# Reading an antibody interface with phytochrome C

The target is part of Arabidopsis phytochrome C (UniProt P14714): YLRHEVKDPEKAISFLQDLLHSSGLSEDQKRLLRTSVLCREQLAKVISDSDIEGIEEGYVELDCSEFGLQESLEAVVKQVMELSIERKVQISCDYPQEVSSMRLYGDNLRLQQILSETLLSSIRFTPALRGLCVSFKVIARIEAIGKRMKRVELEFRIIHPAPGLPEDLVREMFQPLRKGTSREGLGLHITQKLVKLMERGTLRYLRESEMSAFVILTEFPLI

The starting binder is an antibody Fv: VH: QVQLVQSGAEVKKPGASVKVSCKASGYRFTRYSIHWVRQAPGQGLEWMGWISPYSGNTNYAQKVQGRVTMTADTSTSTAYMDLRSLRSDDTAVYYCARSDYYRGMDVWGQGTTVTVSS VL: DIVMTQTPLSLSVTPGQPASISCKSSQSLLHSSGNTYLYWYLQKPGQPPQLLIYLVSNRFSGVPDRFSGSGSGTDFTLKISRVEAEDVGIYYCMQGTEWPDTFGQGTKVEIK

Structure prediction before any mutation:
Amino acid sequence: YLRHEVKDPEKAISFLQDLLHSSGLSEDQKRLLRTSVLCREQLAKVISDSDIEGIEEGYVELDCSEFGLQESLEAVVKQVMELSIERKVQISCDYPQEVSSMRLYGDNLRLQQILSETLLSSIRFTPALRGLCVSFKVIARIEAIGKRMKRVELEFRIIHPAPGLPEDLVREMFQPLRKGTSREGLGLHITQKLVKLMERGTLRYLRESEMSAFVILTEFPLI
Amino acid sequence: QVQLVQSGAEVKKPGASVKVSCKASGYRFTRYSIHWVRQAPGQGLEWMGWISPYSGNTNYAQKVQGRVTMTADTSTSTAYMDLRSLRSDDTAVYYCARSDYYRGMDVWGQGTTVTVSS
Amino acid sequence: DIVMTQTPLSLSVTPGQPASISCKSSQSLLHSSGNTYLYWYLQKPGQPPQLLIYLVSNRFSGVPDRFSGSGSGTDFTLKISRVEAEDVGIYYCMQGTEWPDTFGQGTKVEIK
């Protein structure tokens, strides 16, 4: 039922996006349009994930393609911007210079889904006080494997003011799903499972006296 | 200063009920969970259950399932443990403890002695 | 329920000498999150328990560096490199990997 209701609006949006592509857009407008297409495709994947059992058991296959890392990070920040403005929480981004030229092979939409969910949760549980900030930091380590193969290990840190998430949500993120799991807990649990499907994927949630953080490790072939 | 302050000692007869309070201060009450742990005289520690003040969700040890109710009042930052149908082997010191998913029970209340005797 | 077994149950130590407490679980404490939820608590006479070690080997804030934890899977150890008079009390291991949380029987540490 849900898939049928969303499909017709998705097709309409896709058609309008195709018309815009053919209209002679500026480079800034082309960038915005690419981000919109990625957001639409992410929504379609979220709807197809209604089979939680498949995700829990690891039957979901990653849909790998070439993508630009900078564009993906920009899309993530834009996806969370409305909540950031509403809650008066600023997002501070810290990317190494290399990110602007990195092209990776992997599941771009699942990466965006992972990063968006962790950013949204961080914003939601940051107090609505003036000057509070969520920090989105990327650390990249390039590894050469043989003469021609390069891989990048990416560490994403989403840092927010202490104390962060309620302990209950942290438990729901890492424990098997059960009856009574909250909506927020379900979203975080799915995120944790998706990270485990990524190559060398790990997700941790750190709680310190001054701050809390999601720490996400994954690895991609560098193109 | 993070602190958990429990209600005073109780003397009860078998079959009665007891409600122990645990007032939290110095931290955001809904961001941490509360465990209840008891210790019978001369015995070790026994976990009784857990409550999230955020969601109201609970999990109880099987030994006390059906006799215990744990609640949290976010407006007063106070957790409660209500133990019913008391028996003499429920005589113990009852502790509340704040919990973090990684550090475990990092702050404990002072304990509440409950004595069940005829 | 995961059974936690401590050895020894009582330990009498000369001041300044090392002490070691073993804790064994009836099943692996390694969780799917990649963490091992094994904790050590000290209960000094007349006091509530206090946290010493979390996640096998991490010292809680303010815990002296003479305390160390180690182990994996089902076998864990708390070591005190030089026992001091203030270390007297009952030491408990606890697992948080699966509900219900469960404690070891306790190890009473005394000074000779």

Binder residues carry H: for the heavy chain or L: for the light chain, and target residues have no prefix. Numbering is sequential along each chain and follows no antibody scheme.

The site runs from a loop, Pro163 to Pro166, into a helix bearing Glu167, Asp168, Arg171 and Phe174. Nearby lie Phe125, Lys196 and a strand carrying Arg204, Tyr205 and Arg207. Every structure and outcome here comes from computational prediction, with nothing measured at the bench.

## Around the central helix

What happens if we change L:histidine 31 to aspartate and L:leucine 55 to methionine? The prediction is that this variant probably binds worse than the start, which we keep. L:His31 originally rests against Phe174, while L:Leu55 has no consistent partner. A small, charged aspartate may be a poor neighbour for that aromatic ring, but the variant cannot be placed reliably on the target, and neither replacement is tested alone.

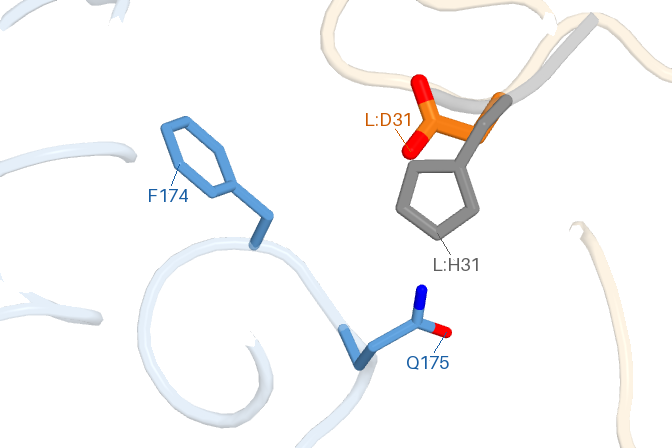
L:histidine 31 to aspartate is shown near Phe174 and Gln175, with the old side chain gray, the new one orange and target residues blue. Each close-up shows one of several predicted models, with close polar atoms joined by dashes; the text goes by what most predictions agree on, which may be fewer bonds.

How about H:serine 52 to lysine, with L:leucine 55 to glutamine? This pair is predicted to bind far worse, so the start remains the best design so far. H:Ser52 sits against Asp168 and hydrogen-bonds to it. Lysine might seem a natural partner for an aspartate, but its long chain may not fit where serine does. That is an inference, since the variant's placement is uncertain and the glutamine could contribute.

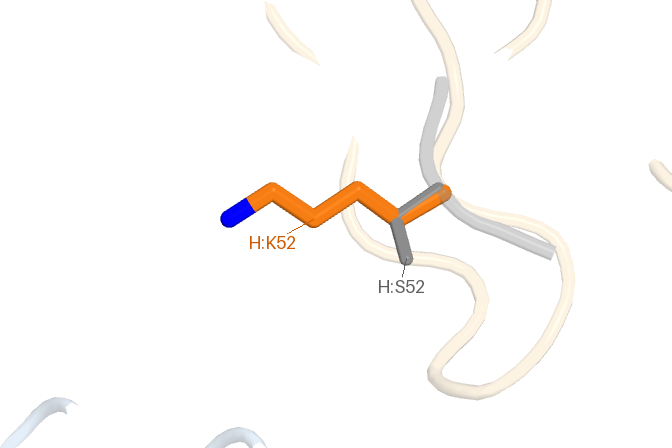
H:serine 52 to lysine is shown with the old binder laid onto the new pose and no target residue close enough to draw.

Suppose we change H:serine 33 to glycine and L:leucine 55 to glutamate: what then? Predicted binding is better, and both replacements are carried forward. L:Glu55 forms a salt bridge with Arg204, which leucine cannot offer. Glycine gives up the serine's hydrogen bond to Glu167, but H:Ser99 now supplies one, while some heavy-chain packing on Phe125, Pro127 and Pro163 disappears. The new charge pair is a plausible cause, though we cannot separate it from the glycine.

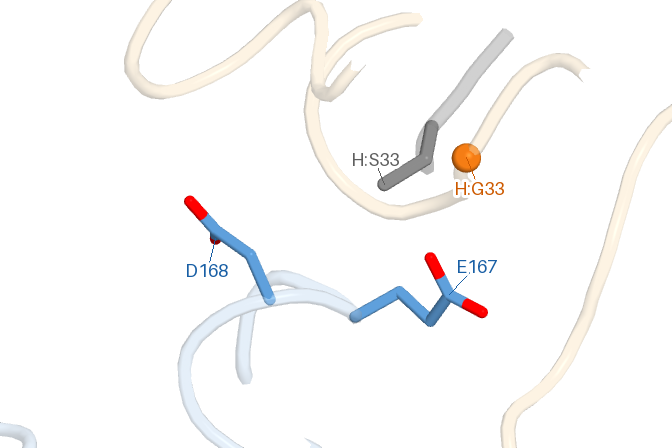
H:serine 33 to glycine is shown beside Glu167 and Asp168.

What if we return H:glycine 33 to serine and change L:tryptophan 99 to leucine? The variant is expected to bind far worse than the best design so far, and we set it aside. It yields no trustworthy arrangement of the complex. Beforehand, H:Gly33 only grazes Glu167, whereas L:Trp99 lies against Arg171. Because the start docks with serine in place, suspicion falls on the leucine, which lacks the broad aromatic face that suits an arginine.

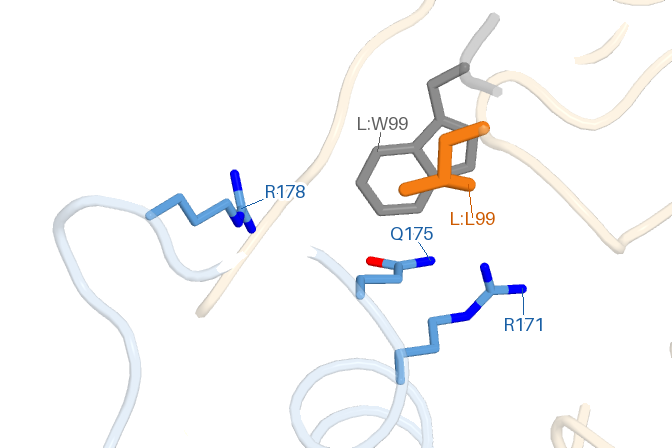
L:tryptophan 99 to leucine is shown with Arg171, Gln175 and Arg178.

What does H:tyrosine 54 to methionine do alone? It makes predicted binding far worse, so the tyrosine stays. H:Tyr54 covers a hydrophobic patch formed by Phe125, Pro166 and Leu169, and with methionine the binder has no dependable position. Methionine is hydrophobic too, which suggests that this patch wants the flat, rigid shape of a ring.

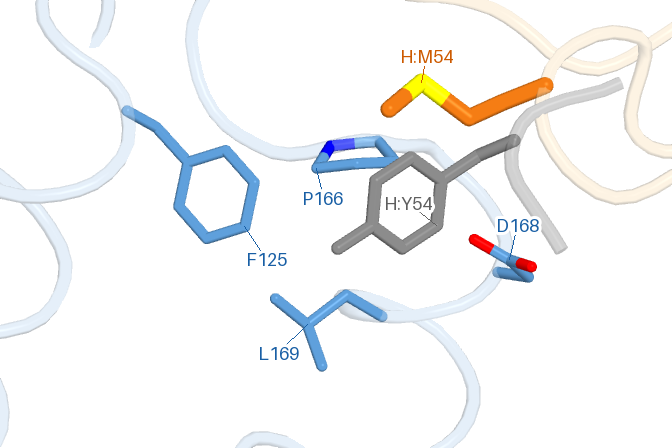
H:tyrosine 54 to methionine is shown among Phe125, Pro166, Asp168 and Leu169.

## The light-chain edge

How does L:serine 33 to methionine fare? It is predicted to bind about as well, and is not kept. Methionine preserves the contact with Phe174 and also reaches Gln192. Elsewhere, H:Arg31 gains loop contacts but approaches the like-charged Arg207, while H:Tyr102 and H:Arg103 lose hydrogen bonds to the strand's backbone. These gains and losses may cancel.

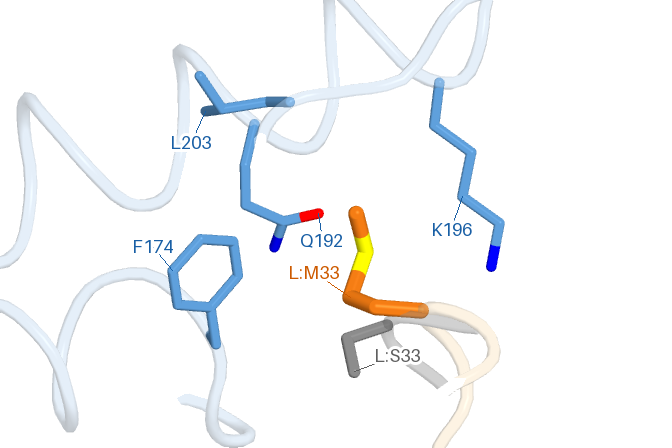
L:serine 33 to methionine is shown with Phe174, Gln192, Lys196 and Leu203.

And L:serine 33 to glutamate? This variant is predicted to bind better and becomes the best design so far. Like serine, the glutamate touches Phe174. Meanwhile H:Tyr101 gains a hydrogen bond to Gln175, and L:His31 leaves Phe174. A negative charge may suit the neighbourhood of Lys196, although no salt bridge appears to confirm that reading.

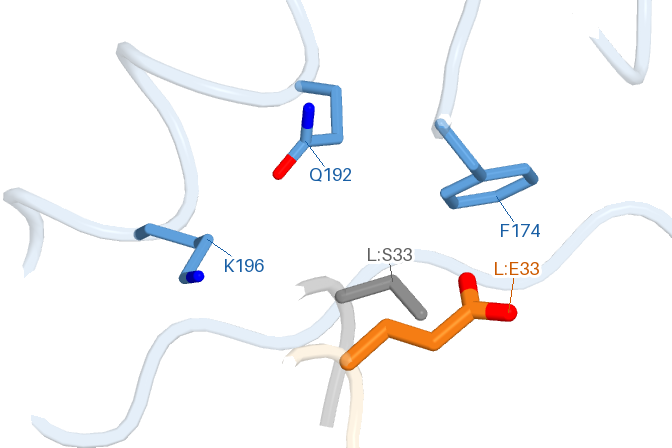
L:serine 33 to glutamate is shown with Phe174, Gln192 and Lys196.

What would you expect from H:arginine 28 to asparagine with L:asparagine 35 to arginine? Modelled binding is essentially unchanged, and neither is retained. H:Asn28 only brushes Pro163, where arginine packed. L:Arg35 trades a hydrogen bond to Arg204 for a positive charge beside it, and H:Asp100 loses its salt bridge to Arg207. Renewed contacts from H:Arg31 to Phe125 and from H:Tyr32 to Pro163 may compensate.

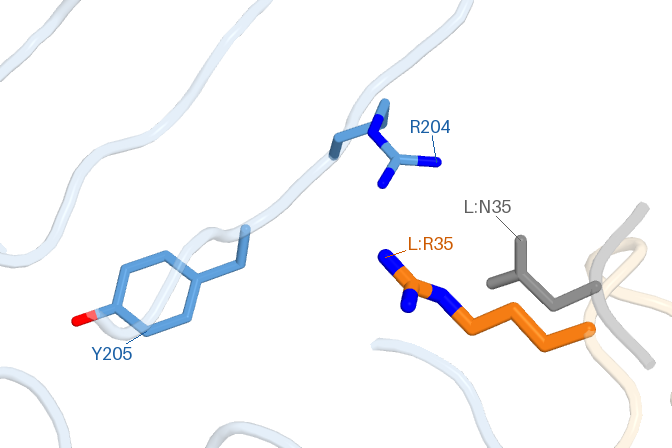
L:asparagine 35 to arginine is shown next to Arg204 and Tyr205.

## The proline loop and its neighbours

What follows from H:arginine 31 to phenylalanine and H:tyrosine 54 to tryptophan? The pair is predicted to bind about the same, so we leave it behind. H:Phe31 stays against Pro163 and Pro166 and adds Phe125, but loses arginine's hydrogen bond to the Gly164 backbone. H:Trp54 covers the same patch as tyrosine and extends to Ser182. This fits a preference for a ring there, with no evident reward for extra bulk.

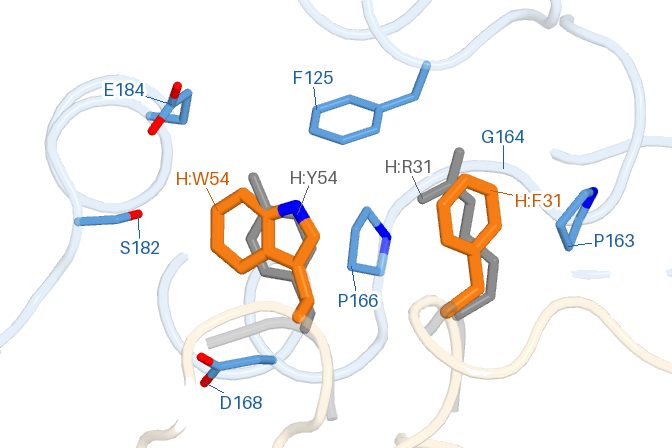
H:arginine 31 to phenylalanine and H:tyrosine 54 to tryptophan are shown with target residues including Phe125, Pro163, Pro166 and Ser182.

Where do H:arginine 28 to threonine and L:aspartate 101 to tyrosine take us? Together they give better predicted binding, and both stay. Threonine keeps the contact with Pro163. L:Asp101 has no regular partner on the target, whereas the longer tyrosine hydrogen-bonds to Arg171. H:Tyr102 also settles against Phe174. The bond to Arg171 is a tempting explanation, but no variant isolates it.

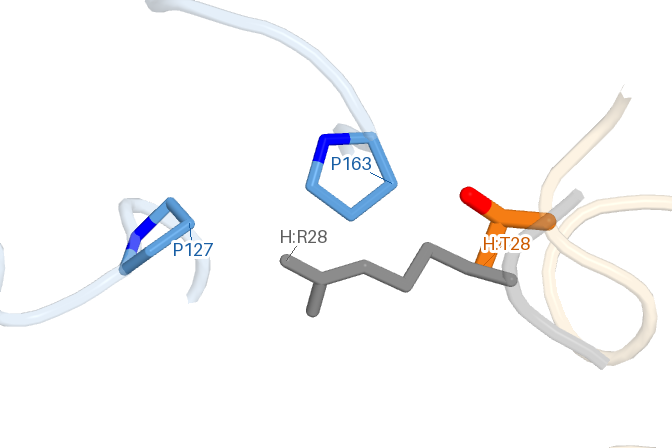
H:arginine 28 to threonine is shown near Pro127 and Pro163.

What about H:arginine 31 to threonine by itself? The variant is predicted to bind better, making it the best design so far. Threonine retains the packing on Pro163 and the main-chain hydrogen bond with Glu167, while a backbone bond to Arg207 goes. Those contacts do not explain the gain. Removing a positive charge near Arg207 may help, but phenylalanine also removes it in a pair with no net benefit, so compactness may matter too.

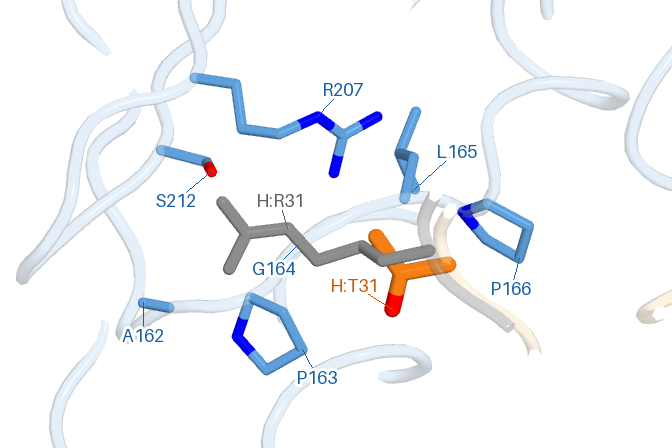
H:arginine 31 to threonine is shown beside the stretch from Ala162 to Pro166, along with Arg207 and Ser212.

## The strand and the heavy-chain rim

How does the design respond to H:tyrosine 32 to histidine with H:tyrosine 102 to valine? Its predicted binding is far worse, and we keep both tyrosines. H:Tyr32 leans on Arg207, while H:Tyr102 lies along Arg204 and Tyr205 and hydrogen-bonds to the latter's backbone. The smaller replacements hardly reach these partners, and H:Tyr54 loses Phe125 as well. New hydrogen bonds to the helix apparently cannot make up for this, though we cannot say which replacement costs more.

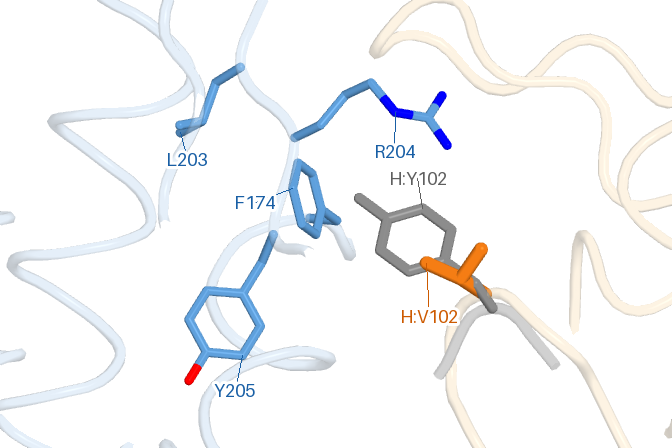
H:tyrosine 102 to valine is shown with Phe174, Leu203, Arg204 and Tyr205.

Next door, what comes of H:arginine 103 to asparagine? Computed binding hardly moves, and the arginine remains. H:Arg103 makes a salt bridge with Glu208 and a hydrogen bond to the Arg207 backbone, while asparagine makes no lasting contact. Perhaps water competes well for those polar groups, or new packing between H:Thr31 and Arg207 offsets the loss.

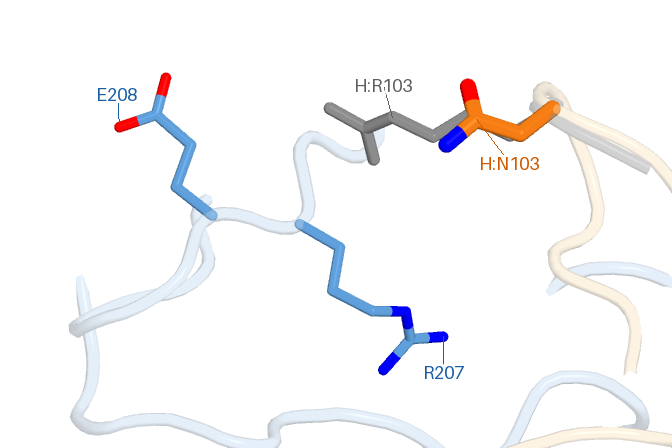
H:arginine 103 to asparagine is shown with Arg207 and Glu208.

What is the effect of H:threonine 30 to asparagine? This variant is expected to bind much as before and is not adopted. Either side chain only skims Pro166, so there is probably little for the exchange to alter.

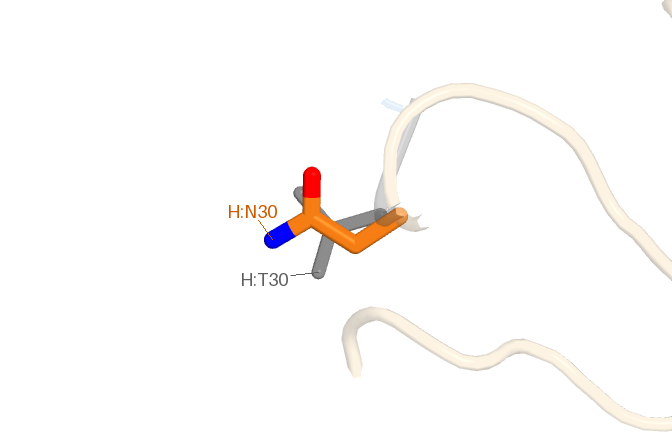
H:threonine 30 to asparagine is shown with no target residue near enough to draw.

## The whole interface

The best design overall carries H:Thr28, H:Thr31, H:Gly33, L:Glu33, L:Glu55 and L:Tyr101, and is predicted to bind far better than the start, with a confidently modelled interface.

Its sequence is: VH: QVQLVQSGAEVKKPGASVKVSCKASGYTFTTYGIHWVRQAPGQGLEWMGWISPYSGNTNYAQKVQGRVTMTADTSTSTAYMDLRSLRSDDTAVYYCARSDYYRGMDVWGQGTTVTVSS VL: DIVMTQTPLSLSVTPGQPASISCKSSQSLLHSEGNTYLYWYLQKPGQPPQLLIYEVSNRFSGVPDRFSGSGSGTDFTLKISRVEAEDVGIYYCMQGTEWPYTFGQGTKVEIK

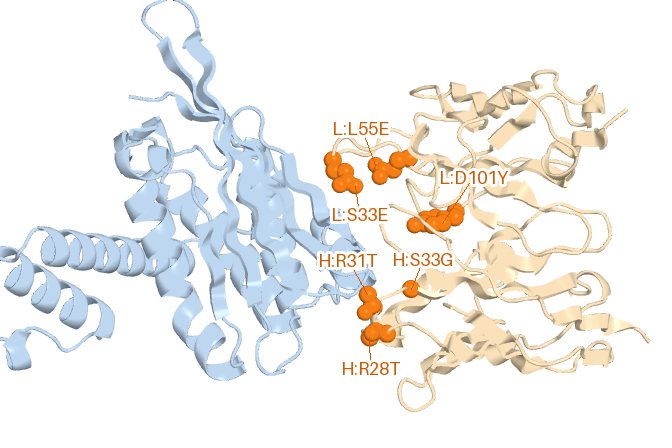
The final complex is shown with the target pale blue, the binder pale orange and the side chains that differ from the start as orange spheres.

So what does this target want? The predictions favor aromatic side chains at H:54 against the hydrophobic patch, at L:99 against Arg171, and at H:32 and H:102 along the strand. They favor glutamate at L:33 near Lys196 and at L:55 opposite Arg204, with tyrosine at L:101 reaching Arg171. Beside the proline loop and the acidic start of the helix, they favor compact residues: threonine at H:28 and H:31, glycine at H:33 and serine at H:52. Of these preferences, only those at H:31, H:54 and L:33 rest on single replacements.

H:30 and H:103 appear tolerant, at least of asparagine. The predictions argue against trading the aromatic contacts for smaller or flexible side chains, and probably against aspartate at L:31 or a long lysine at H:52, however well its charge seems to match Asp168.